# Designing a nanobody against a folate-pathway pyrophosphokinase

Target, 2-amino-4-hydroxy-6-hydroxymethyldihydropteridine pyrophosphokinase from Prosthecochloris: MALHTAYIGAGSNIGDRMDHLAKAYHRLLHTPGIENAAASSAYISEPLGITDQEMFTNMVFMLRTTLSPEQLLRICQDTETALGRPRQHERWGPRVIDLDILFFDTLQLTTPELVIPHPELHKRKFVLLPLLDIADPYHPALAKNARKLLEECPDTSKVMQQKGAPEAPF

Starting nanobody: QVQLQESGGGLVEAGGSLRLSCLGSGLTSIIKRRGWFRQAPGKEREFVASINRSGSSTNYADSVKGRFTISRDNAKNTVYLQMSSLKPEDTAVYYCAGLYSRLGDVWGQGTQVTVSS

Computed backbone of the complex, before any changes:
């Protein structure tokens, strides 16, 4: 069984955001086929597009996994569902938890349900900054490492590392 | 790039029905949630309905619950808004939208719905 490295973008913009992120992290870590995990620091960003949403807290999770990319996608979707629908009040914008597969090894995959590397990752500082806390992966389609992608990133939005954030229970 | 295109708007009598369509093109697989908003003259744009990627989770504004139904056909990359029991108050430009998650959104150009009394 081959062991893969995957990077997951994670965000929350409603309720206790750090608690939601911690619950998502631990649910992933305790899923069969996830052998190990690590988490970045947290970064605060403004929501894109729709202005009636609150600020996001963003992290990147690194997963060491025997799962396929499609199995990992399903696990991410199941985690979002398990954590993200406590009541009928959910609107367009607010998300208890969002999970996006950013990278899966150096795989380049495009299907109707899954695109790897994530096609938006290089355009967003709130993805690249936490990613670079824990790794500098190579982007096979852009032929650049994540550090170079950050240097060239067109995103001018404000993204701030959250100071004093607890590292436990990560 | 993702693009969204609305169609199906028009003039309809009160009590009537109309079906809006939102065709997606490009890398729409990254859109986690699609939905409809509307803007009446002199008012702010307001949420109408949304649907997740699989179609298993829908939300509606209170003003349209029981009258409007959002659905999707993933093979056609299209989201629908079935509007029934239409009222003059439903007159607005209807926009479809796609939320990538926190990574971004995309909007259509809008389609006019006019409900005559």
């Amino acid at each position: 069984m081959a062991l893969h490295t995957a990077y997951i973008g994670a965000g929350s913009n409603i309720g206790d955001r750090m608690d939601h992120l911690a619950k998502a992290y631990h649910r992933l870590l305790h899923t069969p086929g996830i052998e190990n995990a690590a988490a970045s620091s947290a970064y605060i960003s403004e929501p894109l597009g729709i202005t009636d949403q609150e600020m996001f807290t963003n992290m990147v999770f690194m997963l060491r996994t025997t799962l396929s990319p499609e199995q990992l996608l399903r696990i991410c979707q199941d985690t979002e569902t398990a954590l993200g629908r406590p009541r009928q009040h959910e609107r367009w914008g607010p998300r208890v938890i969002d999970l996006d597969i950013l990278f899966f090894d150096t795989l380049q995959l495009t299907t109707p349900e899954l695109v790897i590397p994530h096609p938006e990752l290089h355009k967003r500082k709130f993805v690249l900054l936490p990613l670079l806390d824990i790794a500098d992966p190579y982007h096979p389609a852009l032929a650049k490492n994540a550090r170079k992608l950050l240097e060239e990133c067109p995103d001018t939005s404000k993204v701030m590392q959250q100071k004093g954030a607890p590292e436990a229970p990560f | 790039q993702v693009q969204l295109q609305e169609s199906g708007g028009g003039l309809v009598e009160a009590g009537g029905s109309l079906r809006l369509s939102c065709l997606g093109s490009g890398l729409t697989s990254i859109i986690k949630r699609r939905g409809w908003f509307r803007q009446a003259p002199g008012k702010e744009r307001e949420f109408v309905a949304s649907i997740n990627r699989s179609g298993s989770s829908t939300n509606y504004a209170d003003s349209v619950k029981g009258r409007f139904t959002i659905s999707r056909d993933n093979a056609k990359n299209t989201v629908y808004l079935q509007m029934s029991s239409l009222k003059p108050e439903d007159t607005a430009v209807y926009y479809c939208a796609g939320l990538y998650s926190r990574l971004g959104d995309v909007w259509g150009q809008g389609t006019q719905v006019t409900v005559s009394s």

The site spans the target's strands around A10, N58 and D100, helical residues such as E80 and F126, and loops bearing I50, W92, E113 and H118. Numbering runs sequentially along each chain, without an antibody scheme. Every structure and binding verdict here comes from computation, not experiment. Mutations are always in the binder, and each variant is made from, and compared with, the best design so far, the incumbent.

## The target's W92 loop

Q: Might R33W/D105E weaken predicted binding?

A: No, it is predicted to strengthen it. In CDR1, R33 touches the target's W92 but lies near its like-charged R85. Tryptophan removes that charge and covers target W92, G93 and P94, while CDR3 position 105 makes only glancing contact before and after. Position 33 is the likelier source of the gain, though neither mutation is tried alone. Both carry forward.

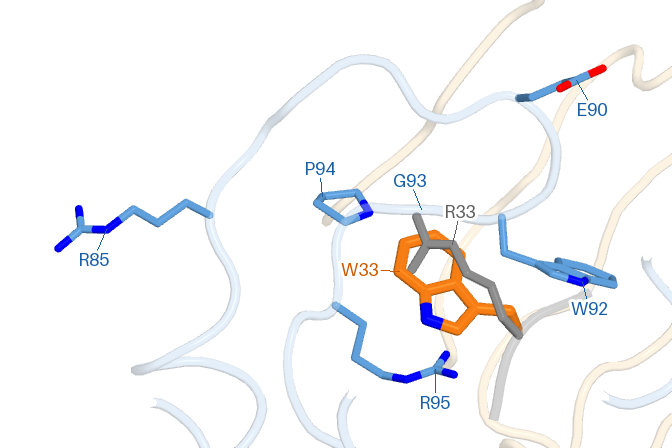
R33W near target R85, W92, G93 and P94, with the old side chain gray, the new one orange and target residues blue. In every panel, a dashed line is a polar contact in that particular model; the text goes by what most predictions agree on, which may be fewer bonds.

Q: Is the L99R variant a stronger binder in the model?

A: Yes, stronger. This CDR3 position keeps its contact with target W92, and the arginine adds a salt bridge to target D98. It also lies against target R95, but the new contacts apparently outweigh that repulsion. R99 joins the incumbent.

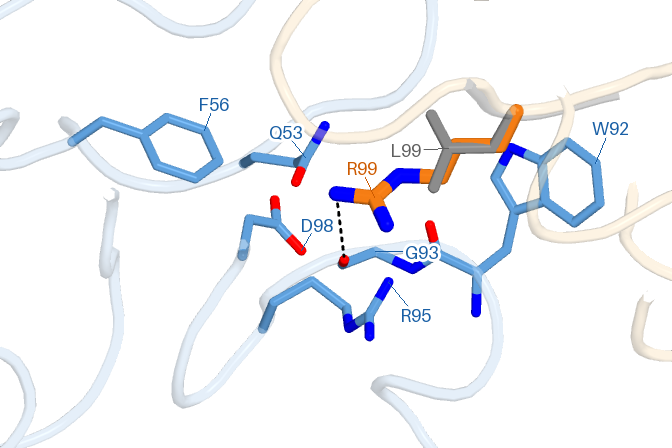
L99R among target W92, R95 and D98.

## The CDR3 tip and the target's strands

Q: Consider Y100S/S101R. Does it raise, lower or preserve predicted binding?

A: It lowers it sharply. In the incumbent, Y100 rests against target E120, and S101 touches target D98 and hydrogen bonds to D100. The variant cannot be placed reliably, so there are no new contacts to read. One possibility is that R101 competes with the binder's R102 for the same acidic pocket.

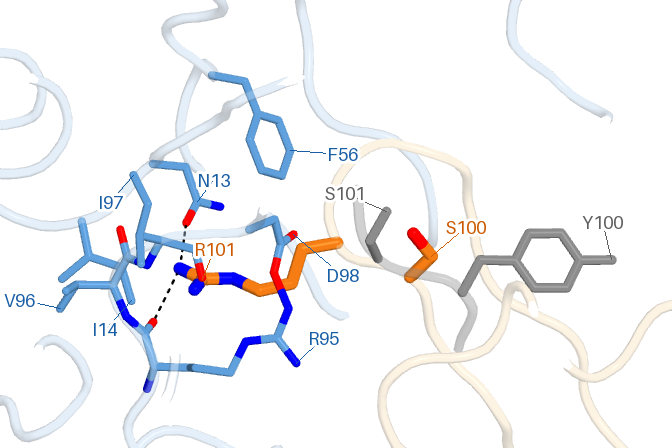
Y100S/S101R with target F56, R95 and D98.

Q: Good or bad for predicted binding: I31L/S101R/R102L?

A: Very bad. I31, in CDR1, has no consistent target contact, but R102 reaches target A10, G11, F56 and F126, hydrogen bonds to N58 and pairs with D100. Leucine cannot supply those side-chain bonds. The model finds no dependable arrangement, and blame cannot be divided among the mutations.

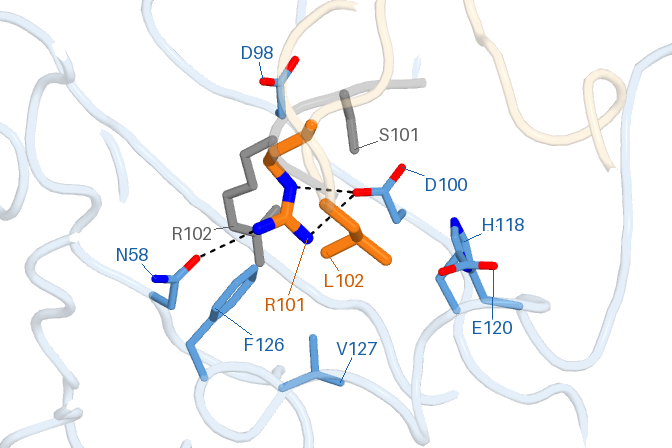
S101R and R102L with target N58, D98, D100 and F126.

Q: Does binding get better or worse with S29A/S101R?

A: Much worse, by prediction. S29, in CDR1, touches target P112 and E113 in the incumbent. Alanine merely removes its hydroxyl, so suspicion falls on the bulky R101, again beside the binder's R102. The docking is too uncertain to confirm this.

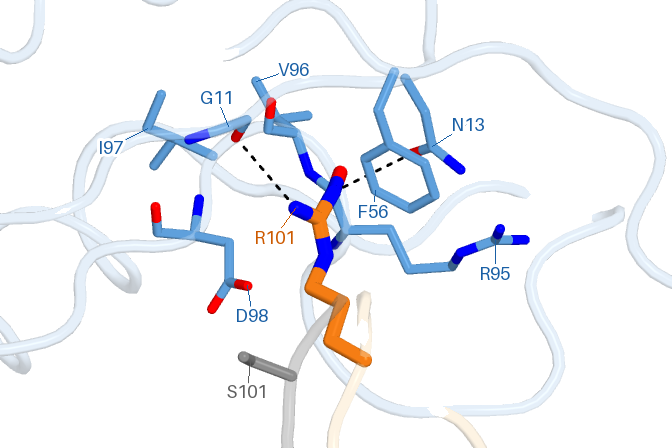
S101R with target G11, F56 and D98.

Q: Is I30L/S101R predicted to improve binding, or is it a liability?

A: It is a serious liability. I30, in CDR1, lies against target V115 and P119, and leucine keeps its hydrophobic character. Again no trustworthy complex emerges. S101R is common to all these failures, although it always has company.

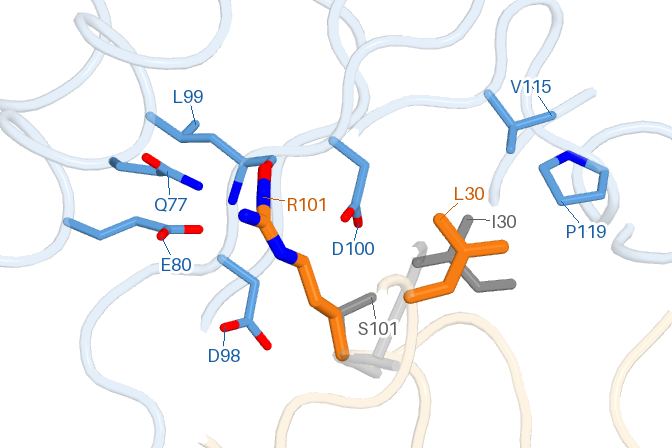
I30L/S101R with target D98, D100, V115 and P119.

Q: Would R53K/R102L make this a weaker binder?

A: Yes, it is predicted to be weaker. In CDR2, lysine turns a marginal contact into a hydrogen bond to the target's E113 backbone. L102 settles against target H118, F126 and V127, a sensible place for leucine. But the arginine's bond to target N58 and salt bridge to D100 vanish, and vacating that pocket probably costs more than is gained.

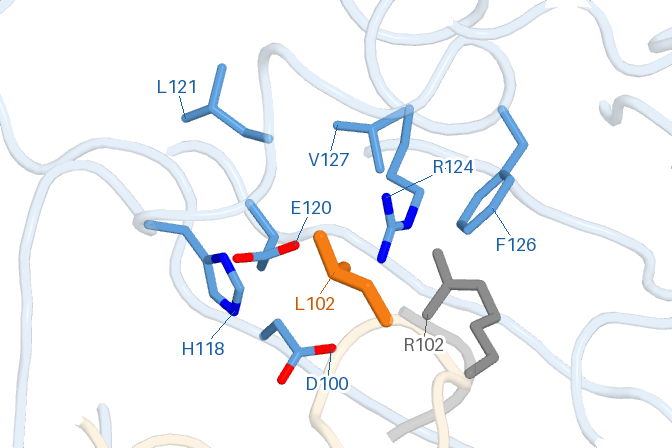
R102L with target D100, H118, F126 and V127.

Q: Is Y100S/S101R/R102L expected to bind more strongly?

A: Yes, far more strongly. The pose shifts and R101 inherits the pocket R102 held, lying against target A10, G11 and F56, hydrogen bonding to N58 and the G9 backbone, and pairing with both D98 and D100. L102 takes the hydrophobic patch at target H118, F126 and V127. S100 gives up the tyrosine's contact with target E120, and the binder's K32 gains a salt bridge to target D98.

Y100S/S101R fares badly without R102L, suggesting that the pocket suits a single arginine. The poor result of I31L/S101R/R102L hints that a small residue at 100 matters too, although I31L clouds the comparison. All three mutations enter the incumbent.

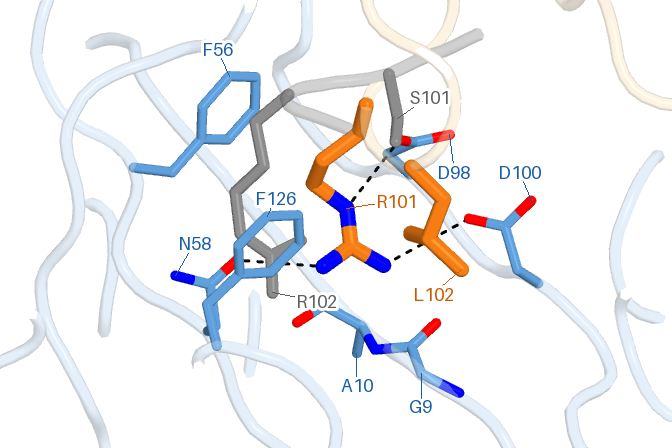
S101R and R102L with target N58, D98, D100 and F126, the old binder laid onto the new pose.

Q: Take L102E/G104R/E105I. Does predicted binding rise, fall or hold?

A: It falls steeply, and the pose moves. Glutamate at 102 loses target H118 and V127 and the backbone bond to R124. R104 puts a positive charge near that same target arginine, while I105 still touches target I50 but no longer bonds to its backbone. Any of these could contribute.

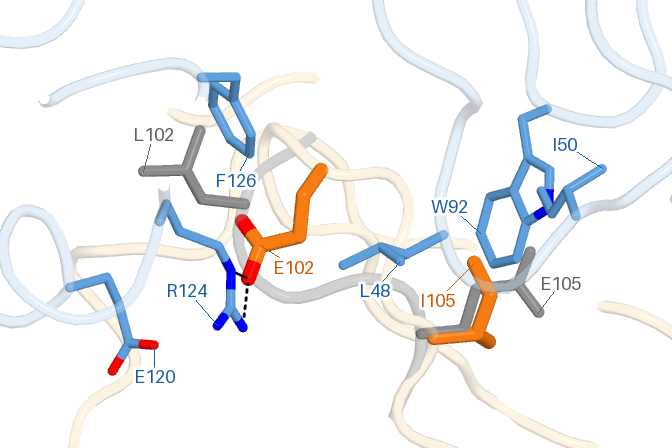
L102E and E105I with target L48, I50, W92 and F126, the old binder laid onto the new pose.

## Around the target's W92, H118 and E113

Q: Is G35N good or bad for binding?

A: Bad, the model says. Glycine in CDR1 only grazes target W92, whereas asparagine presses against it. The binder's F47 and S50 lose their contacts with that ring, and R99 loses its bond to the W92 backbone. Glycine seems to leave room that the tryptophan needs.

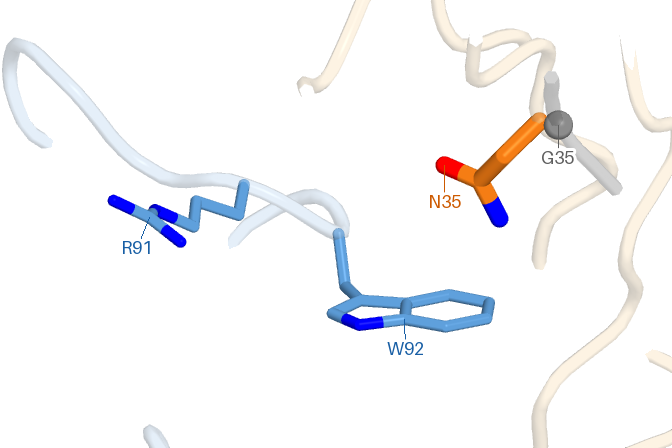
G35N beside target R91 and W92.

Q: Does R99N/L102H make predicted binding better or worse?

A: Worse. After the earlier change of pose, R99 pairs with target D52; asparagine gives that up, though it hydrogen bonds to target R95. H102 bonds to target D100 but loses V127, and the binder's K32 loses its salt bridge to target D98. The new hydrogen bonds apparently do not repay the losses.

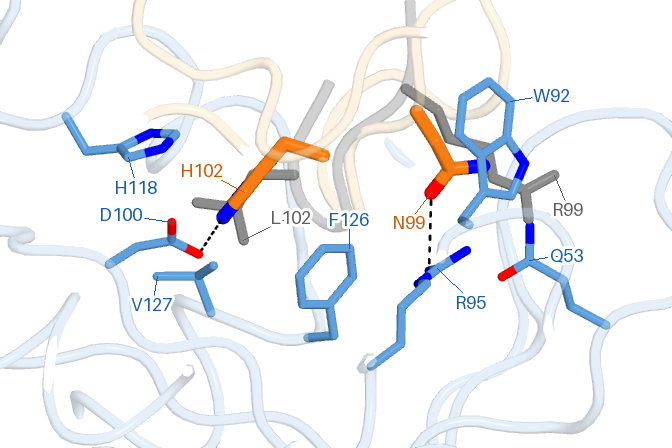
R99N/L102H with target W92, R95, D100 and V127.

Q: Does S29F help binding, or is it a liability?

A: It is a predicted liability. Serine touches target E113, while phenylalanine meets V115 instead, and the binder's E105 slips off target G49. A ring against valine looks reasonable, so the contacts do not readily explain the decline.

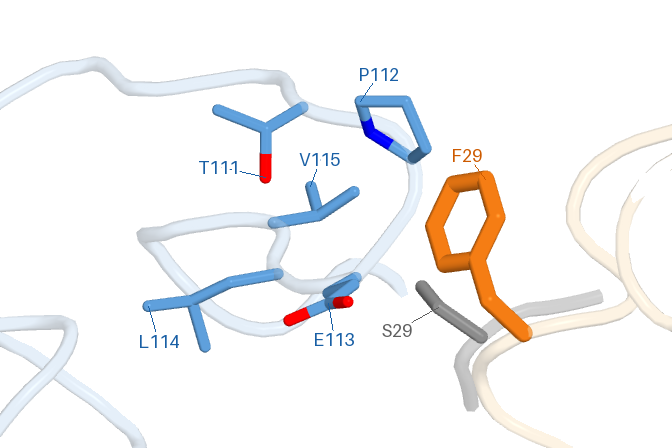
S29F near target E113 and V115.

Q: Could R53K/R99L leave the binder weaker?

A: No, it is modelled as stronger. K53 again hydrogen bonds to the target's E113 backbone, which arginine only brushes. L99 surrenders the salt bridge to target D52 but nestles among target I50, W92, G93 and R95. Leucine may suit this position now that R101 engages target D98, though the credit cannot be separated from K53. Both are kept, restoring the original residue at 99.

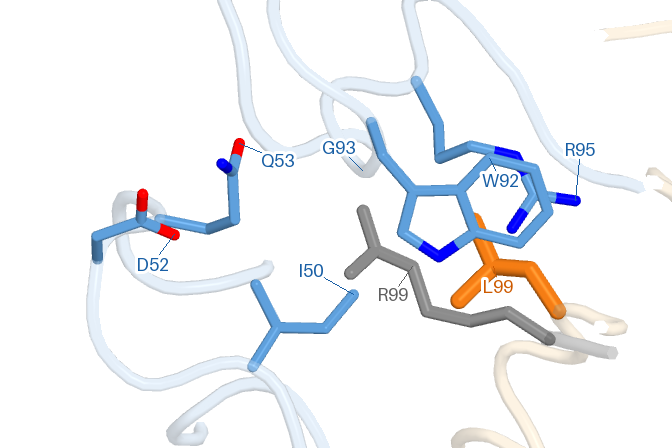
R99L among target I50, D52, W92 and R95.

Q: Is N59G/L102V a stronger binder?

A: No, it is predicted to be weaker. Position 59, in CDR2, has little target contact either way. The shorter valine keeps target H118 and F126 but trades V127 for E120, and the binder's R101 loses its bond to the target's G9 backbone. Leucine's reach may matter, although the glycine could also loosen CDR2.

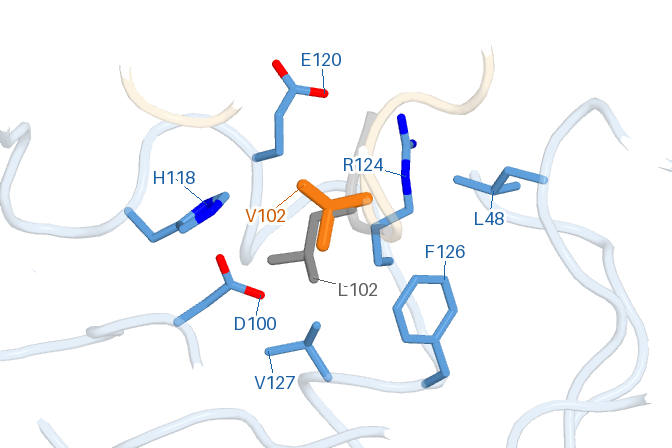
L102V with target H118, E120, F126 and V127.

## CDR flanks and the target's acidic residues

Q: Consider W33R/G104N. Does it raise, lower or preserve computed binding?

A: It lowers it greatly. R33 bonds to the target's W92 backbone but loses the tryptophan's contact with R95, while N104 stays at the margin near target L48. The binder's K32 and R101 both lose their salt bridges to target D98. The result fits a preference for tryptophan at 33, but replacing the flexible glycine may also distort CDR3.

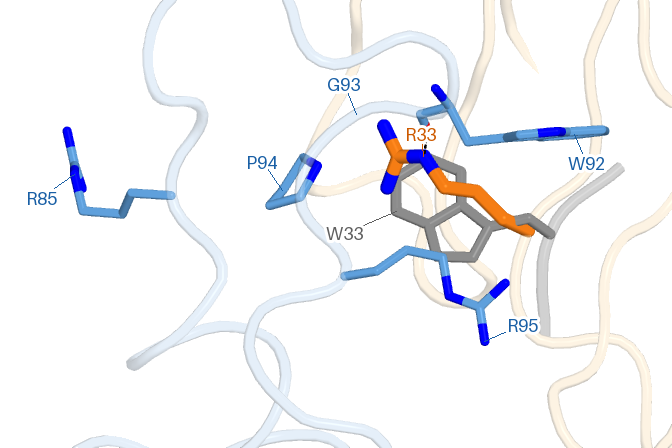
W33R with target W92, G93 and R95.

Q: Good or bad for modelled binding: S100I?

A: Very bad. Neither residue has a lasting target contact, so the effect appears indirect. The binder's K32 loses its salt bridge to target D98, F47 leaves target W92, and L99 leaves target G93. A bulky, branched side chain may bend CDR3 away from its favored shape.

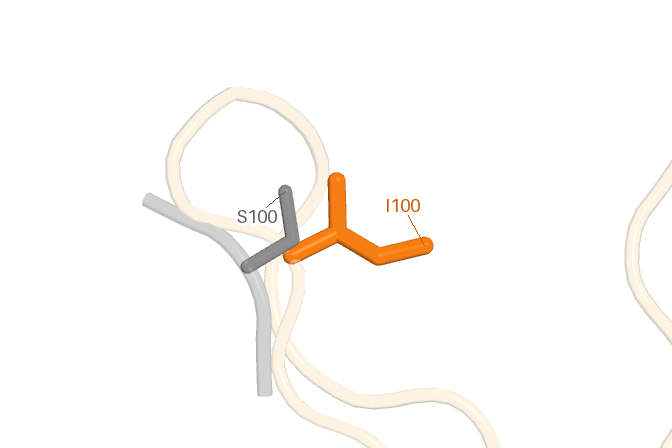
S100I, with no target residue close enough to be drawn.

Q: Does binding improve or worsen with N52Y/A97W?

A: It is predicted to worsen greatly. Y52, in CDR2, gains a hydrogen bond to target E80. At the base of CDR3, however, alanine touches target W92, whereas tryptophan merely skims target I50. The binder's S50 and E105 also lose their hold on W92. Crowding of that ring's seat is plausible, though neither mutation is isolated.

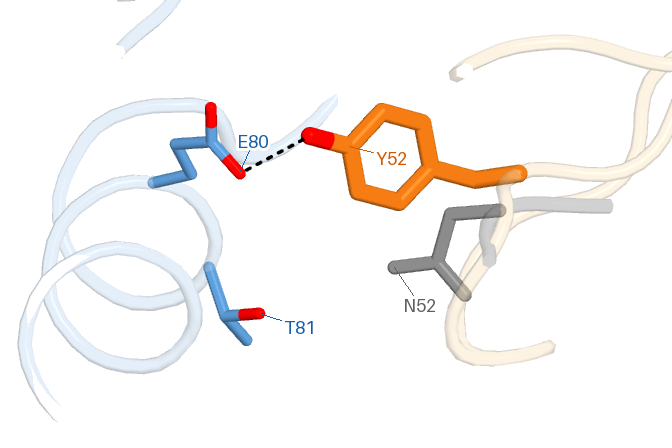
N52Y beside target E80 and T81.

Q: Is K32L/R34M an asset to predicted binding, or a liability?

A: A major liability. In CDR1, K32 forms salt bridges with target E80, D98 and D100 and bonds to the target's L99 backbone. Leucine retains none of this, and the binder's R101 also loses its pairing with D98. Position 34 hardly reaches target W92 with either side chain, so the missing lysine is the likelier cause.

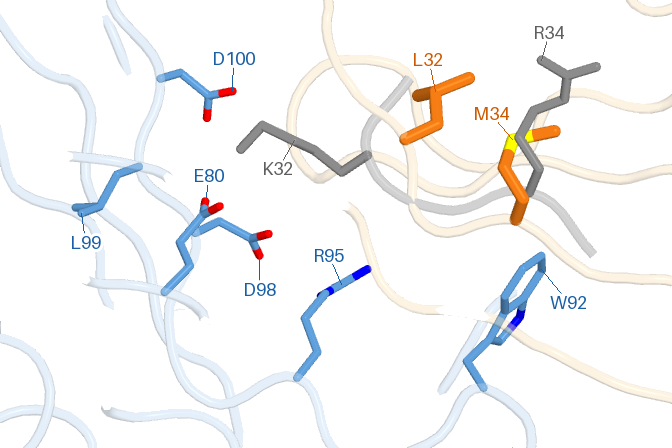
K32L/R34M with target E80, W92, D98 and D100.

## The interface as a whole

The best design overall carries R33W/R53K/Y100S/S101R/R102L/D105E. It is predicted to bind far better than the start, with a confidently modelled interface.

Final nanobody: QVQLQESGGGLVEAGGSLRLSCLGSGLTSIIKWRGWFRQAPGKEREFVASINKSGSSTNYADSVKGRFTISRDNAKNTVYLQMSSLKPEDTAVYYCAGLSRLLGEVWGQGTQVTVSS

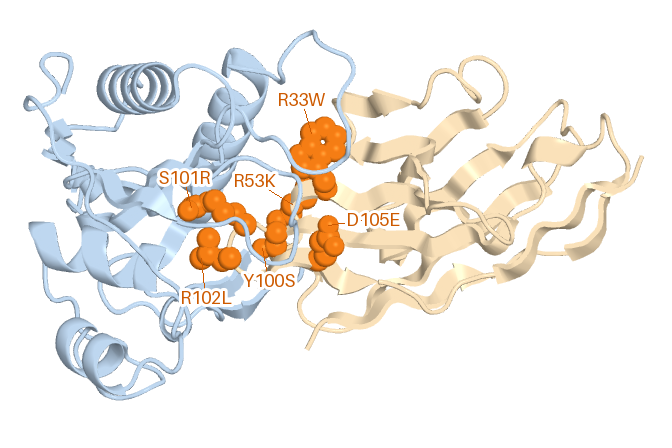
The final complex, target pale blue and binder pale orange, with side chains that differ from the start as orange spheres.

The predictions favor two positive anchors on the binder: K32 among target E80, D98 and D100, and R101 in the pocket by target N58. That arginine works in a package with a small S100 and with L102, which covers target H118, F126 and V127.

They also favor a roomy, largely hydrophobic seat for target W92, lined by the binder's W33, F37, F47, S50, A97 and L99, with G35 leaving space and E105 adding a hydrogen bond. At the edge, binder S29 and K53 meet target E113, while L27 and I30 rest on target P119.

The predictions argue against arginines at both 101 and 102, bulk at 29, 35 or 100, and probably bulk at 97 or loss of the charge at 32. Shorter or polar replacements for L102 also fare worse, though always alongside other mutations. A new contact is no guarantee of better predicted binding when it disturbs the salt bridges to target D98 or the seat for target W92.